Student: The target is a globin domain-containing protein from Pseudodonghicola xiamenensis, with this sequence: MILATTEGLRKTLPLVFGKKAAIADQFFDKVFLTAPEMRQFFPHNYGRRKELFATFLTQVALGAECDGVMEQVAQQLATRHRTLGVRPEHYRVGNQALAEAFKTTLADRLSAEELRRWIDVFTRFNQRLAELAA

The starting nanobody, numbered sequentially along its chain, is: QVQLQESGGGLVQAGGSLRLSCAASGSISSFDLLGWYRQAPGKLRELVAAIILGILYVYADSVKGRFTISRDNAKNTVYLQMNSLKAEDTAVYYCNAFKVTEETYYDYWGQGTQVTVSS

Predicted starting complex, target first:
Amino acid sequence: MILATTEGLRKTLPLVFGKKAAIADQFFDKVFLTAPEMRQFFPHNYGRRKELFATFLTQVALGAECDGVMEQVAQQLATRHRTLGVRPEHYRVGNQALAEAFKTTLADRLSAEELRRWIDVFTRFNQRLAELAA
Amino acid sequence: QVQLQESGGGLVQAGGSLRLSCAASGSISSFDLLGWYRQAPGKLRELVAAIILGILYVYADSVKGRFTISRDNAKNTVYLQMNSLKAEDTAVYYCNAFKVTEETYYDYWGQGTQVTVSS
Repeated sequence: MILATTEGLRKTLPLVFGKKAAIADQFFDKVFLTAPEMRQFFPHNYGRRKELFATFLTQVALGAECDGVMEQVAQQLATRHRTLGVRPEHYRVGNQALAEAFKTTLADRLSAEELRRWIDVFTRFNQRLAELAA
Repeated sequence: QVQLQESGGGLVQAGGSLRLSCAASGSISSFDLLGWYRQAPGKLRELVAAIILGILYVYADSVKGRFTISRDNAKNTVYLQMNSLKAEDTAVYYCNAFKVTEETYYDYWGQGTQVTVSS
């Protein structure tokens, strides 16, 4: 279900972006509870972690407009993450936490279809990152 | 409000080159995406090239190695250098500038410029 070229995620991005702090809180809480060793991949400063998260959201959301662009974004992120020691299992933990954070924070702002699209885009992206890290 | 105006389109022989320009009426340095899209008759509009967050330079697979996006922040202008043009590059090319905030988004499009590549 790739409606990649003209629809992307642009129309709903402001609704998600307005909740980015709440999504980030849910995401990092779940990640650090589940896999405490992943703290090493993120800045200690909370504000810096939120900036990193917002950048990630924006890159993936804007890249989702074209599969070729998504691959280029994934390749560049995976290269940087590989030098930090990020492994495939870390992406799977991150994606589970992200999907739960989306569901928790966006269920009353997005339609079920819009929410599913956000989760699907990020799940496919994170699966690709895991493949590239292997 | 920012206005975008494309120029540089036209008719060119296959194998030739064109340089498209997109002049903005205001600063382009704060946009999350600056890009070129194209639409051929009967097809959906597709991304050709973009600068994402000022640092990620990305290209559709069909143009990679032949097209180069660039910008000049001082002139508030985005460029698309198109080399080794093929008939399948024939389309209307649109400039796009997109920015998101916590409250809304801004999605500016030019009127488009026709590129026609003859075999």

Tutor: All the structures here, and every verdict on whether binding goes up, goes down or stays level, come from computation rather than measurement.

Student: How does predicted affinity change with D32N+L56I+Y105F, one substitution in each of the binder's CDRs?

Tutor: Predicted affinity falls sharply. In the starting design, D32 grazes target L62, L56 rests against target Q59, and Y105 lies on target K11 and P14. The variant has no reliable modelled pose, so the loss cannot be traced to one substitution. The starting design remains the current lead.

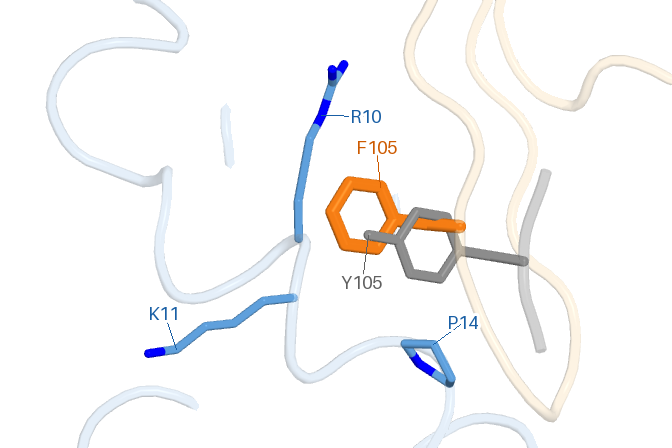
Close-up of Y105F with target R10, K11 and P14, showing the old side chain in gray, the new one in orange and target residues in blue. Dashes in these pictures mark polar contacts in a single prediction; only those that persist from model to model count as bonds in the text.

Student: How does Y105N, in CDR3, compare with the current lead?

Tutor: It falls short in predicted affinity. Asparagine keeps target P14 and hydrogen-bonds to the backbone of target R10, but gives up K11. Elsewhere, binder I52 reaches target V69, while binder Y59 loses its backbone hydrogen bond to target Q72. A small amide probably cannot replace the broad surface of a ring.

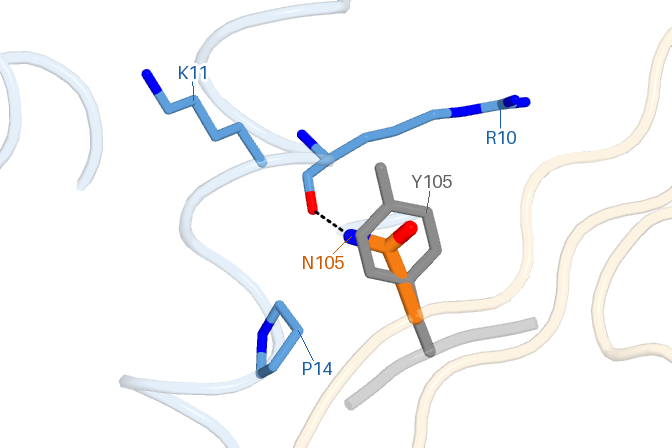
Close-up of Y105N with target R10, K11 and P14.

Student: Does Y105F alone raise, lower or preserve predicted binding?

Tutor: It lowers predicted binding. Phenylalanine lies on target K11 and P14 just as tyrosine does, so the contacts do not explain the drop. Taken with the asparagine result, it suggests that this position benefits from both a ring and a polar tip. Y105 stays.

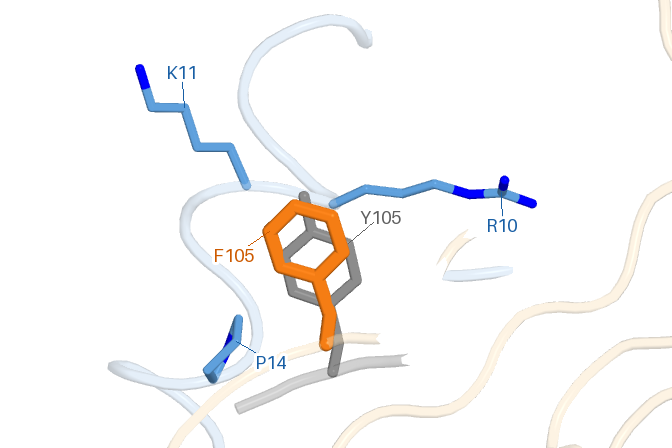
Close-up of Y105F with target R10, K11 and P14.

Student: In the model, does Y57F in CDR2 tighten or loosen the complex?

Tutor: Neither; the modelled complex is about as tight as before. Either ring only brushes target Q72, so the hydroxyl seems to contribute little. Binder L53 picks up target T55 and binder L56 picks up target V73, with no clear benefit. The substitution is not kept.

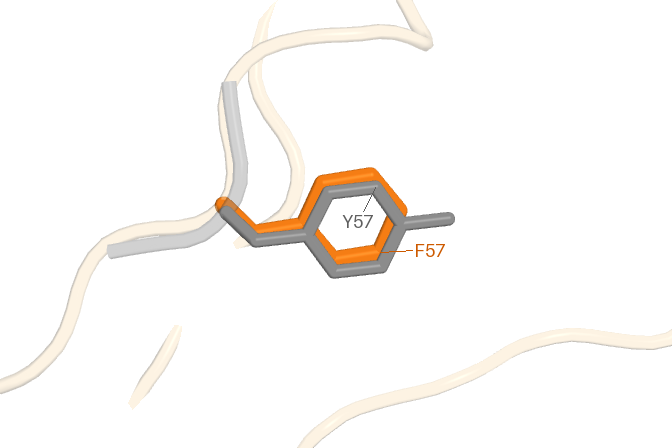
Close-up of Y57F, with no target residue near enough to draw.

Student: What happens to predicted affinity with L53F+L56Q+V58L, all in CDR2?

Tutor: Predicted affinity drops steeply. In the current lead, L53 sits on target T58 and Q59, L56 on target Q59, and V58 on target V69 and Q72. The variant cannot be placed with confidence. Enlarging two of these side chains and making the third polar may spoil the fit, but their effects cannot be separated.

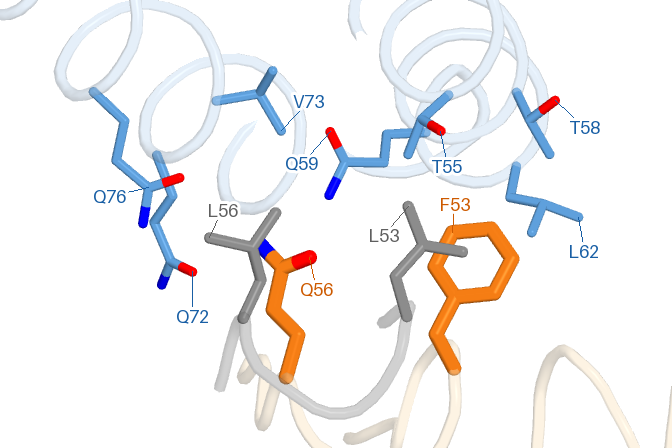
Close-up of L53F and L56Q with target T55, T58, Q59, L62, Q72, V73 and Q76.

Student: How does the CDR3 variant F98W+E103L+Y105Q measure up to the current lead?

Tutor: It is predicted to fall far short, and no dependable pose emerges. Binder F98 normally packs against target R10, L13 and L62, while binder E103 only skims target P14. Tryptophan may be too bulky there, and glutamine removes the ring at position 105, but neither can be singled out.

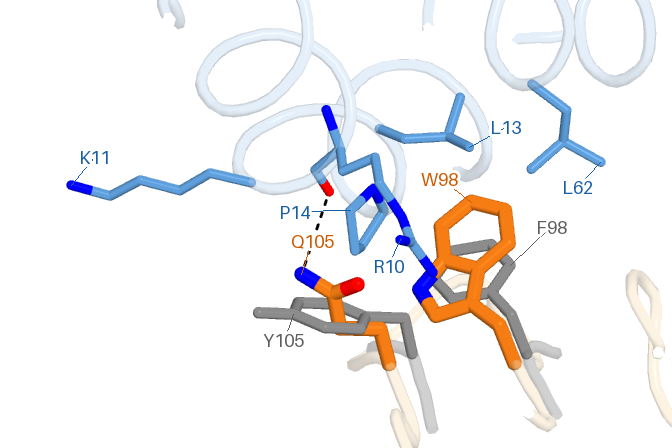
Close-up of F98W and Y105Q with target R10, K11, L13, P14 and L62.

Student: Is E102D, in CDR3, expected to raise, lower or preserve binding?

Tutor: It is expected to raise it. Glutamate lies along target K20 and forms a salt bridge with it. Aspartate, one carbon shorter, keeps that bridge and packs against target G18 instead. The shorter, less flexible side chain may hold its charge in place more easily, close to the helix. This variant becomes the current lead.

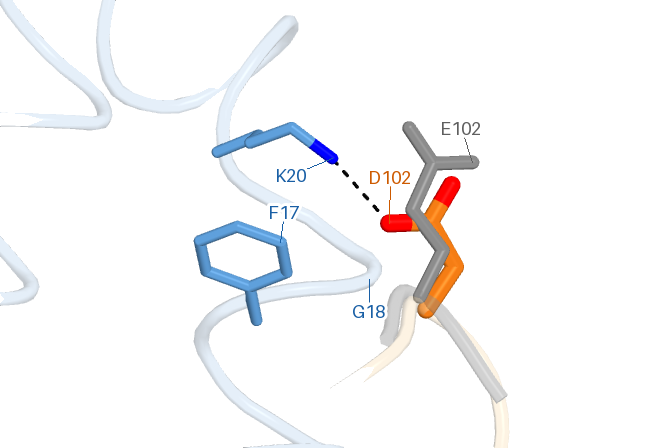
Close-up of E102D with target F17, G18 and K20.

Student: Does F98Y+T101S+T104N, also in CDR3, tighten or loosen the modelled complex?

Tutor: It loosens the modelled complex greatly. Tyrosine keeps the contacts with target R10, L13 and L62 and adds a hydrogen bond to the R10 backbone. Binder positions 101 and 104 stay at the fringe, near target P14. The contacts offer no clear cause. A hydroxyl beside two leucines could be costly, or the threonines could be supporting the loop's shape.

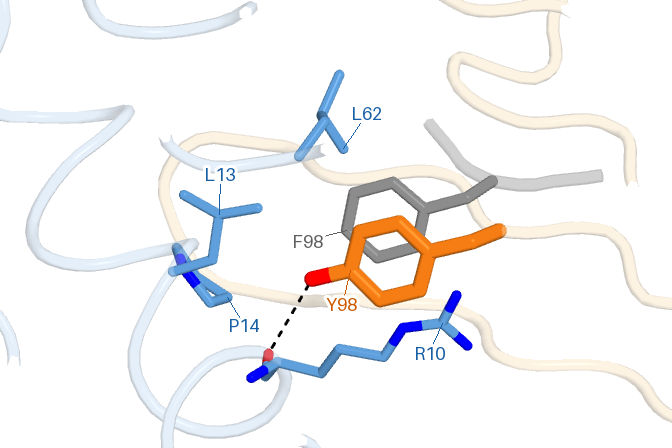
Close-up of F98Y with target R10, L13, P14 and L62.

Student: What does V100L, in CDR3, do to predicted affinity?

Tutor: Predicted affinity falls a long way. Valine sits on a hydrophobic helical patch formed by target L13, P14 and F17, whereas the leucine variant has no trustworthy pose. Leucine's chemistry suits such a patch, so I suspect its extra length is hard to accommodate as this particular binder sits. The current lead is unchanged.

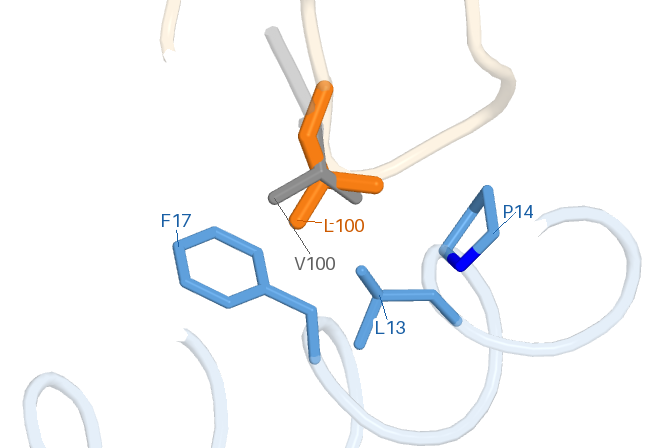
Close-up of V100L with target L13, P14 and F17.

Student: Where does I52A+F98H+T101F, spanning CDR2 and CDR3, stand against the current lead?

Tutor: It stands far below it in predicted affinity, again without a credible pose. Binder I52 and F98 both pack against target L62, and alanine and histidine would offer it less hydrophobic surface. That is a plausible cause, although putting a large ring in place of binder T101, which scarcely meets target P14 and F17, could also matter.

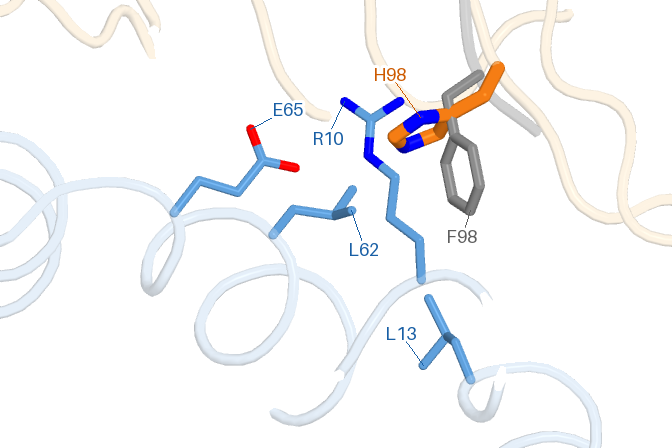
Close-up of F98H, with the variant laid onto the earlier design's pose, showing target R10, L13, L62 and E65.

Student: With D102 now in the binder, does Y57F raise, lower or preserve predicted binding?

Tutor: It roughly preserves predicted binding. Tyrosine and phenylalanine alike make only glancing contact with target Q72 and Q76, which again suggests that the hydroxyl matters little. The current lead keeps Y57.

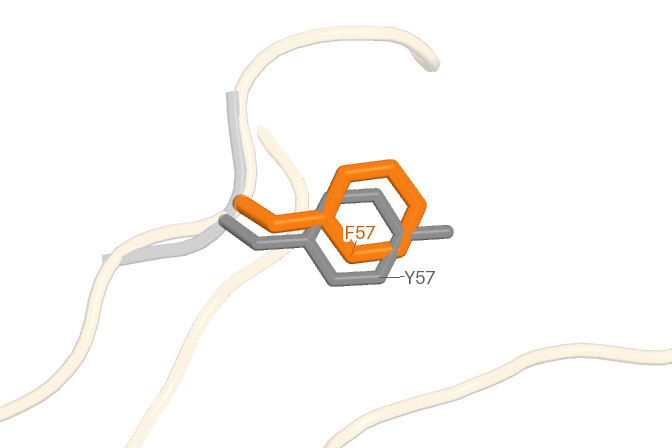
Close-up of Y57F, with no target residue close enough to be shown.

Student: In the model, is the complex tighter or looser with L33K+L53G+V100L, one substitution in each CDR?

Tutor: The modelled complex is tighter, and this becomes the current lead. L100 covers target L13, P14 and F17, as valine does. G53 gives up leucine's packing on target T55, T58 and Q59, and now just grazes Q59. K33 gives up target L62 and sits near target R10, a normally unfavorable pairing of positive charges. Binder Y37 loses its hydrogen bonds to target R10 and E65, and binder N96 loses its bond to R10.

In return, binder D32 packs on target T58, binder L47 on target C66, and the backbone of binder I55 hydrogen-bonds to target R80. Perhaps removing the side chain at 53 lets the binder settle differently and make room for L100. V100L alone is predicted to be harmful, so its effect depends on context, but no single substitution can take the credit.

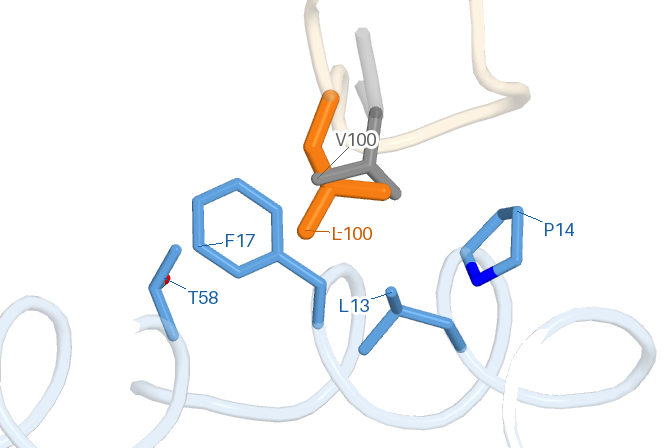
Close-up of V100L with target L13, P14, F17 and T58.

Student: How does predicted affinity respond to L56F, in CDR2?

Tutor: Predicted affinity falls. Leucine bridges target Q59 and Q76, while phenylalanine leaves Q59 and lies on V73, Q76 and L77. Those hydrophobic neighbors look suitable for a ring, but the contact with Q59 or leucine's more adaptable shape may be worth more. L56 stays.

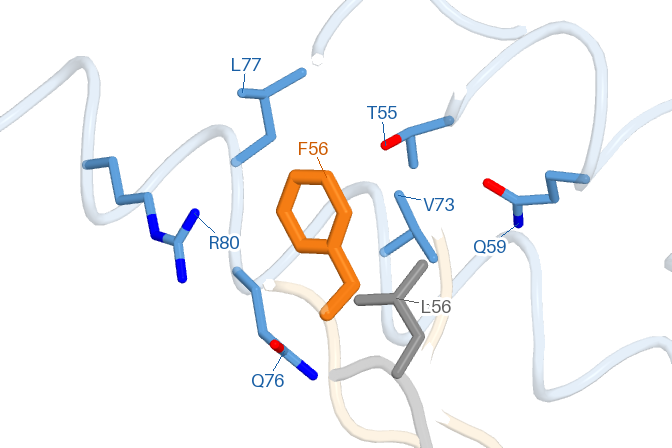
Close-up of L56F with target T55, Q59, V73, Q76, L77 and R80.

Student: How does I55D, next door in CDR2, compare with the current lead?

Tutor: It outperforms it in predicted affinity and takes its place. Isoleucine leans on target R80 and hydrogen-bonds to it through the backbone. Aspartate keeps that bond and adds a salt bridge to R80 and a hydrogen bond to target Q59. Binder I52 now packs against Q59 too, and the backbone of binder G53 bonds to it. A small acid seems to suit this polar, positively charged spot better than a hydrocarbon does.

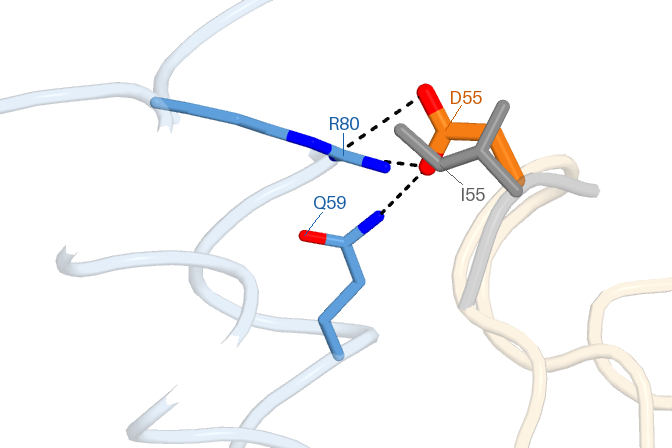
Close-up of I55D with target Q59 and R80.

Student: Would T101I, in CDR3, be expected to raise, lower or preserve binding?

Tutor: It is expected to lower it. Threonine only brushes target P14, and isoleucine makes no consistent contact, yet its neighbors change. Binder D102 loses target G18 and the salt bridge to K20, and binder F98 loses target R10. Binder E103 takes over G18 and pairs with target R109, apparently without making up the difference. T101 may therefore help position the loop, and it stays.

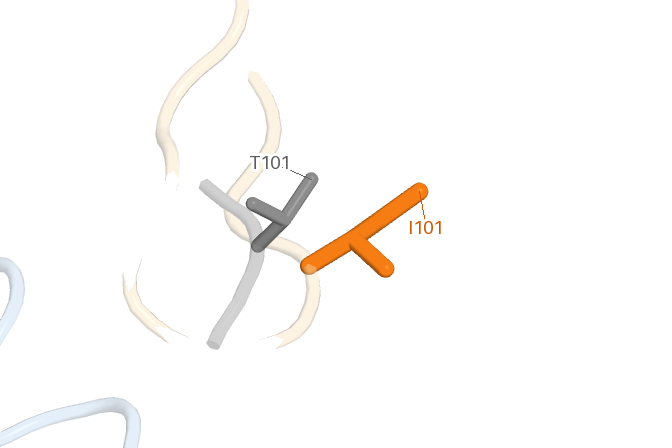
Close-up of T101I, with no target residue within drawing range.

Student: Does I52Y, in CDR2, tighten or loosen the computed complex?

Tutor: It loosens the computed complex considerably. Isoleucine touches target Q59 and L62, while tyrosine keeps L62 and trades Q59 for V69. Binder D55 loses both its hydrogen bond to Q59 and its salt bridge to target R80, and binder L56 loses a contact with target L77. The large ring probably displaces CDR2 from its polar partners.

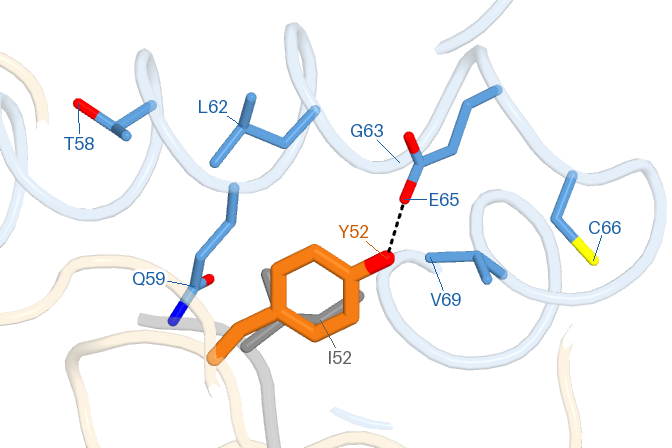
Close-up of I52Y with target T58, Q59, L62, G63, E65, C66 and V69.

Student: What change in predicted affinity comes with V58M, at the end of CDR2?

Tutor: Predicted affinity falls heavily. Methionine keeps valine's contacts with target V69 and Q72 and also reaches V73. However, binder G53 loses its backbone bond to target Q59, and binder L56 comes off target L77. The longer side chain may gain its own contact by pushing the rest of the loop out of place.

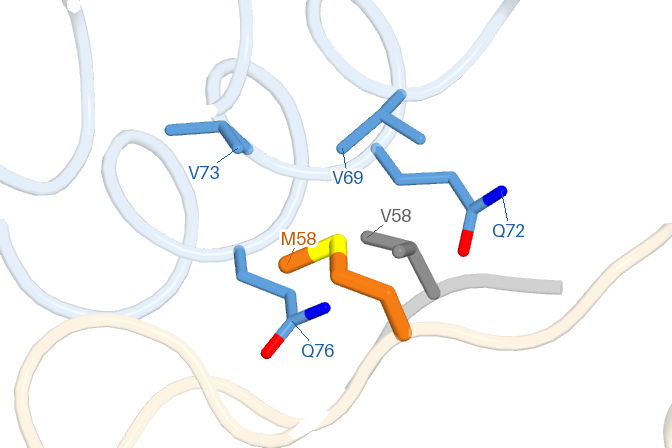
Close-up of V58M with target V69, Q72, V73 and Q76.

Student: How does D32S+I52L+D55F, in CDR1 and CDR2, fare against the current lead?

Tutor: It falls short in predicted affinity. Binder position 32 moves from target T58 to L62. L52 only skims target L62, G63, V69 and V73, where isoleucine packs against Q59 and L62. F55 rests on target Q59 and R80 but lacks aspartate's hydrogen bonds and salt bridge. Also gone are the links from binder G53, L56 and D102 to target Q59, L77 and K20, respectively. Losing the acid at 55 probably contributes, though the three substitutions cannot be disentangled.

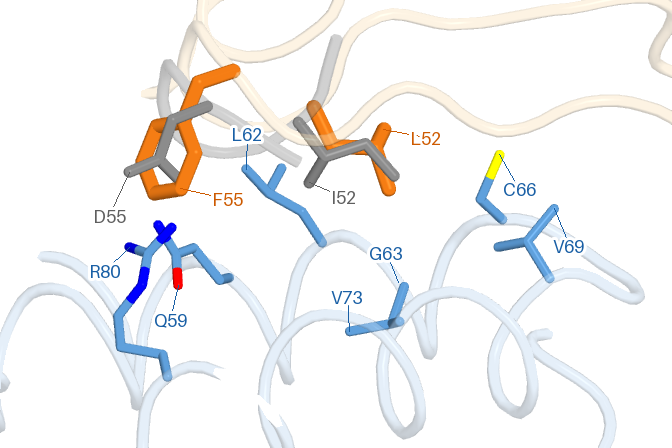
Close-up of I52L and D55F with target Q59, L62, G63, C66, V69, V73 and R80.

Student: Which design is best overall?

Tutor: The one carrying L33K+L53G+I55D+V100L+E102D. It has a confidently modelled interface and is predicted to bind far better than the starting nanobody. Its sequence is: QVQLQESGGGLVQAGGSLRLSCAASGSISSFDKLGWYRQAPGKLRELVAAIIGGDLYVYADSVKGRFTISRDNAKNTVYLQMNSLKAEDTAVYYCNAFKLTDETYYDYWGQGTQVTVSS

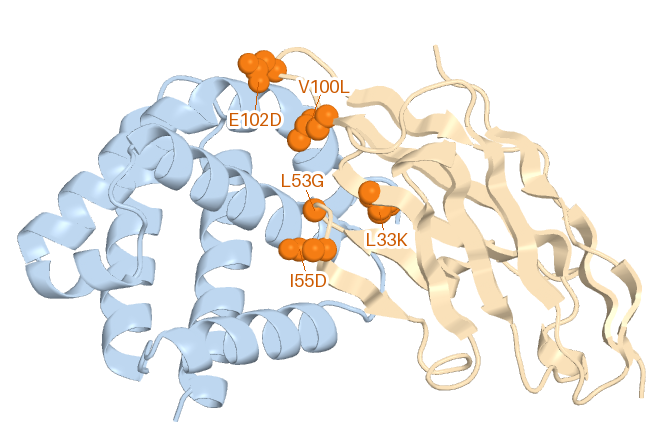
The whole final complex, with the target in pale blue, the binder in pale orange and the side chains that differ from the start as orange spheres.

Student: What does this target want from a binder?

Tutor: The predictions favor hydrophobic packing flanked by acids that meet the target's positive charges. Short aspartates at binder positions 55 and 102 pair with target R80 and K20, and binder D107 pairs with target R10. In CDR3, they favor phenylalanine at 98 against target R10 and L62, an aliphatic side chain at 100 on target L13, P14 and F17, and tyrosine at 105 over target P14. Leucine at 100 is favored only in the company of K33 and G53.

In CDR2, they favor modestly sized aliphatic side chains: I52 on target Q59 and L62, L56 on target Q59, V73, Q76 and L77, and V58 on target V69 and Q72. These sit alongside backbone hydrogen bonds from binder G53, D55, Y57 and Y59 to target Q59, R80, Q76 and Q72, respectively.

The predictions argue against extra bulk at binder positions 52, 56 and 58, against removing the ring or hydroxyl at 105, and against isoleucine at 101. A new contact is a poor trade when it costs the salt bridges and hydrogen bonds around it.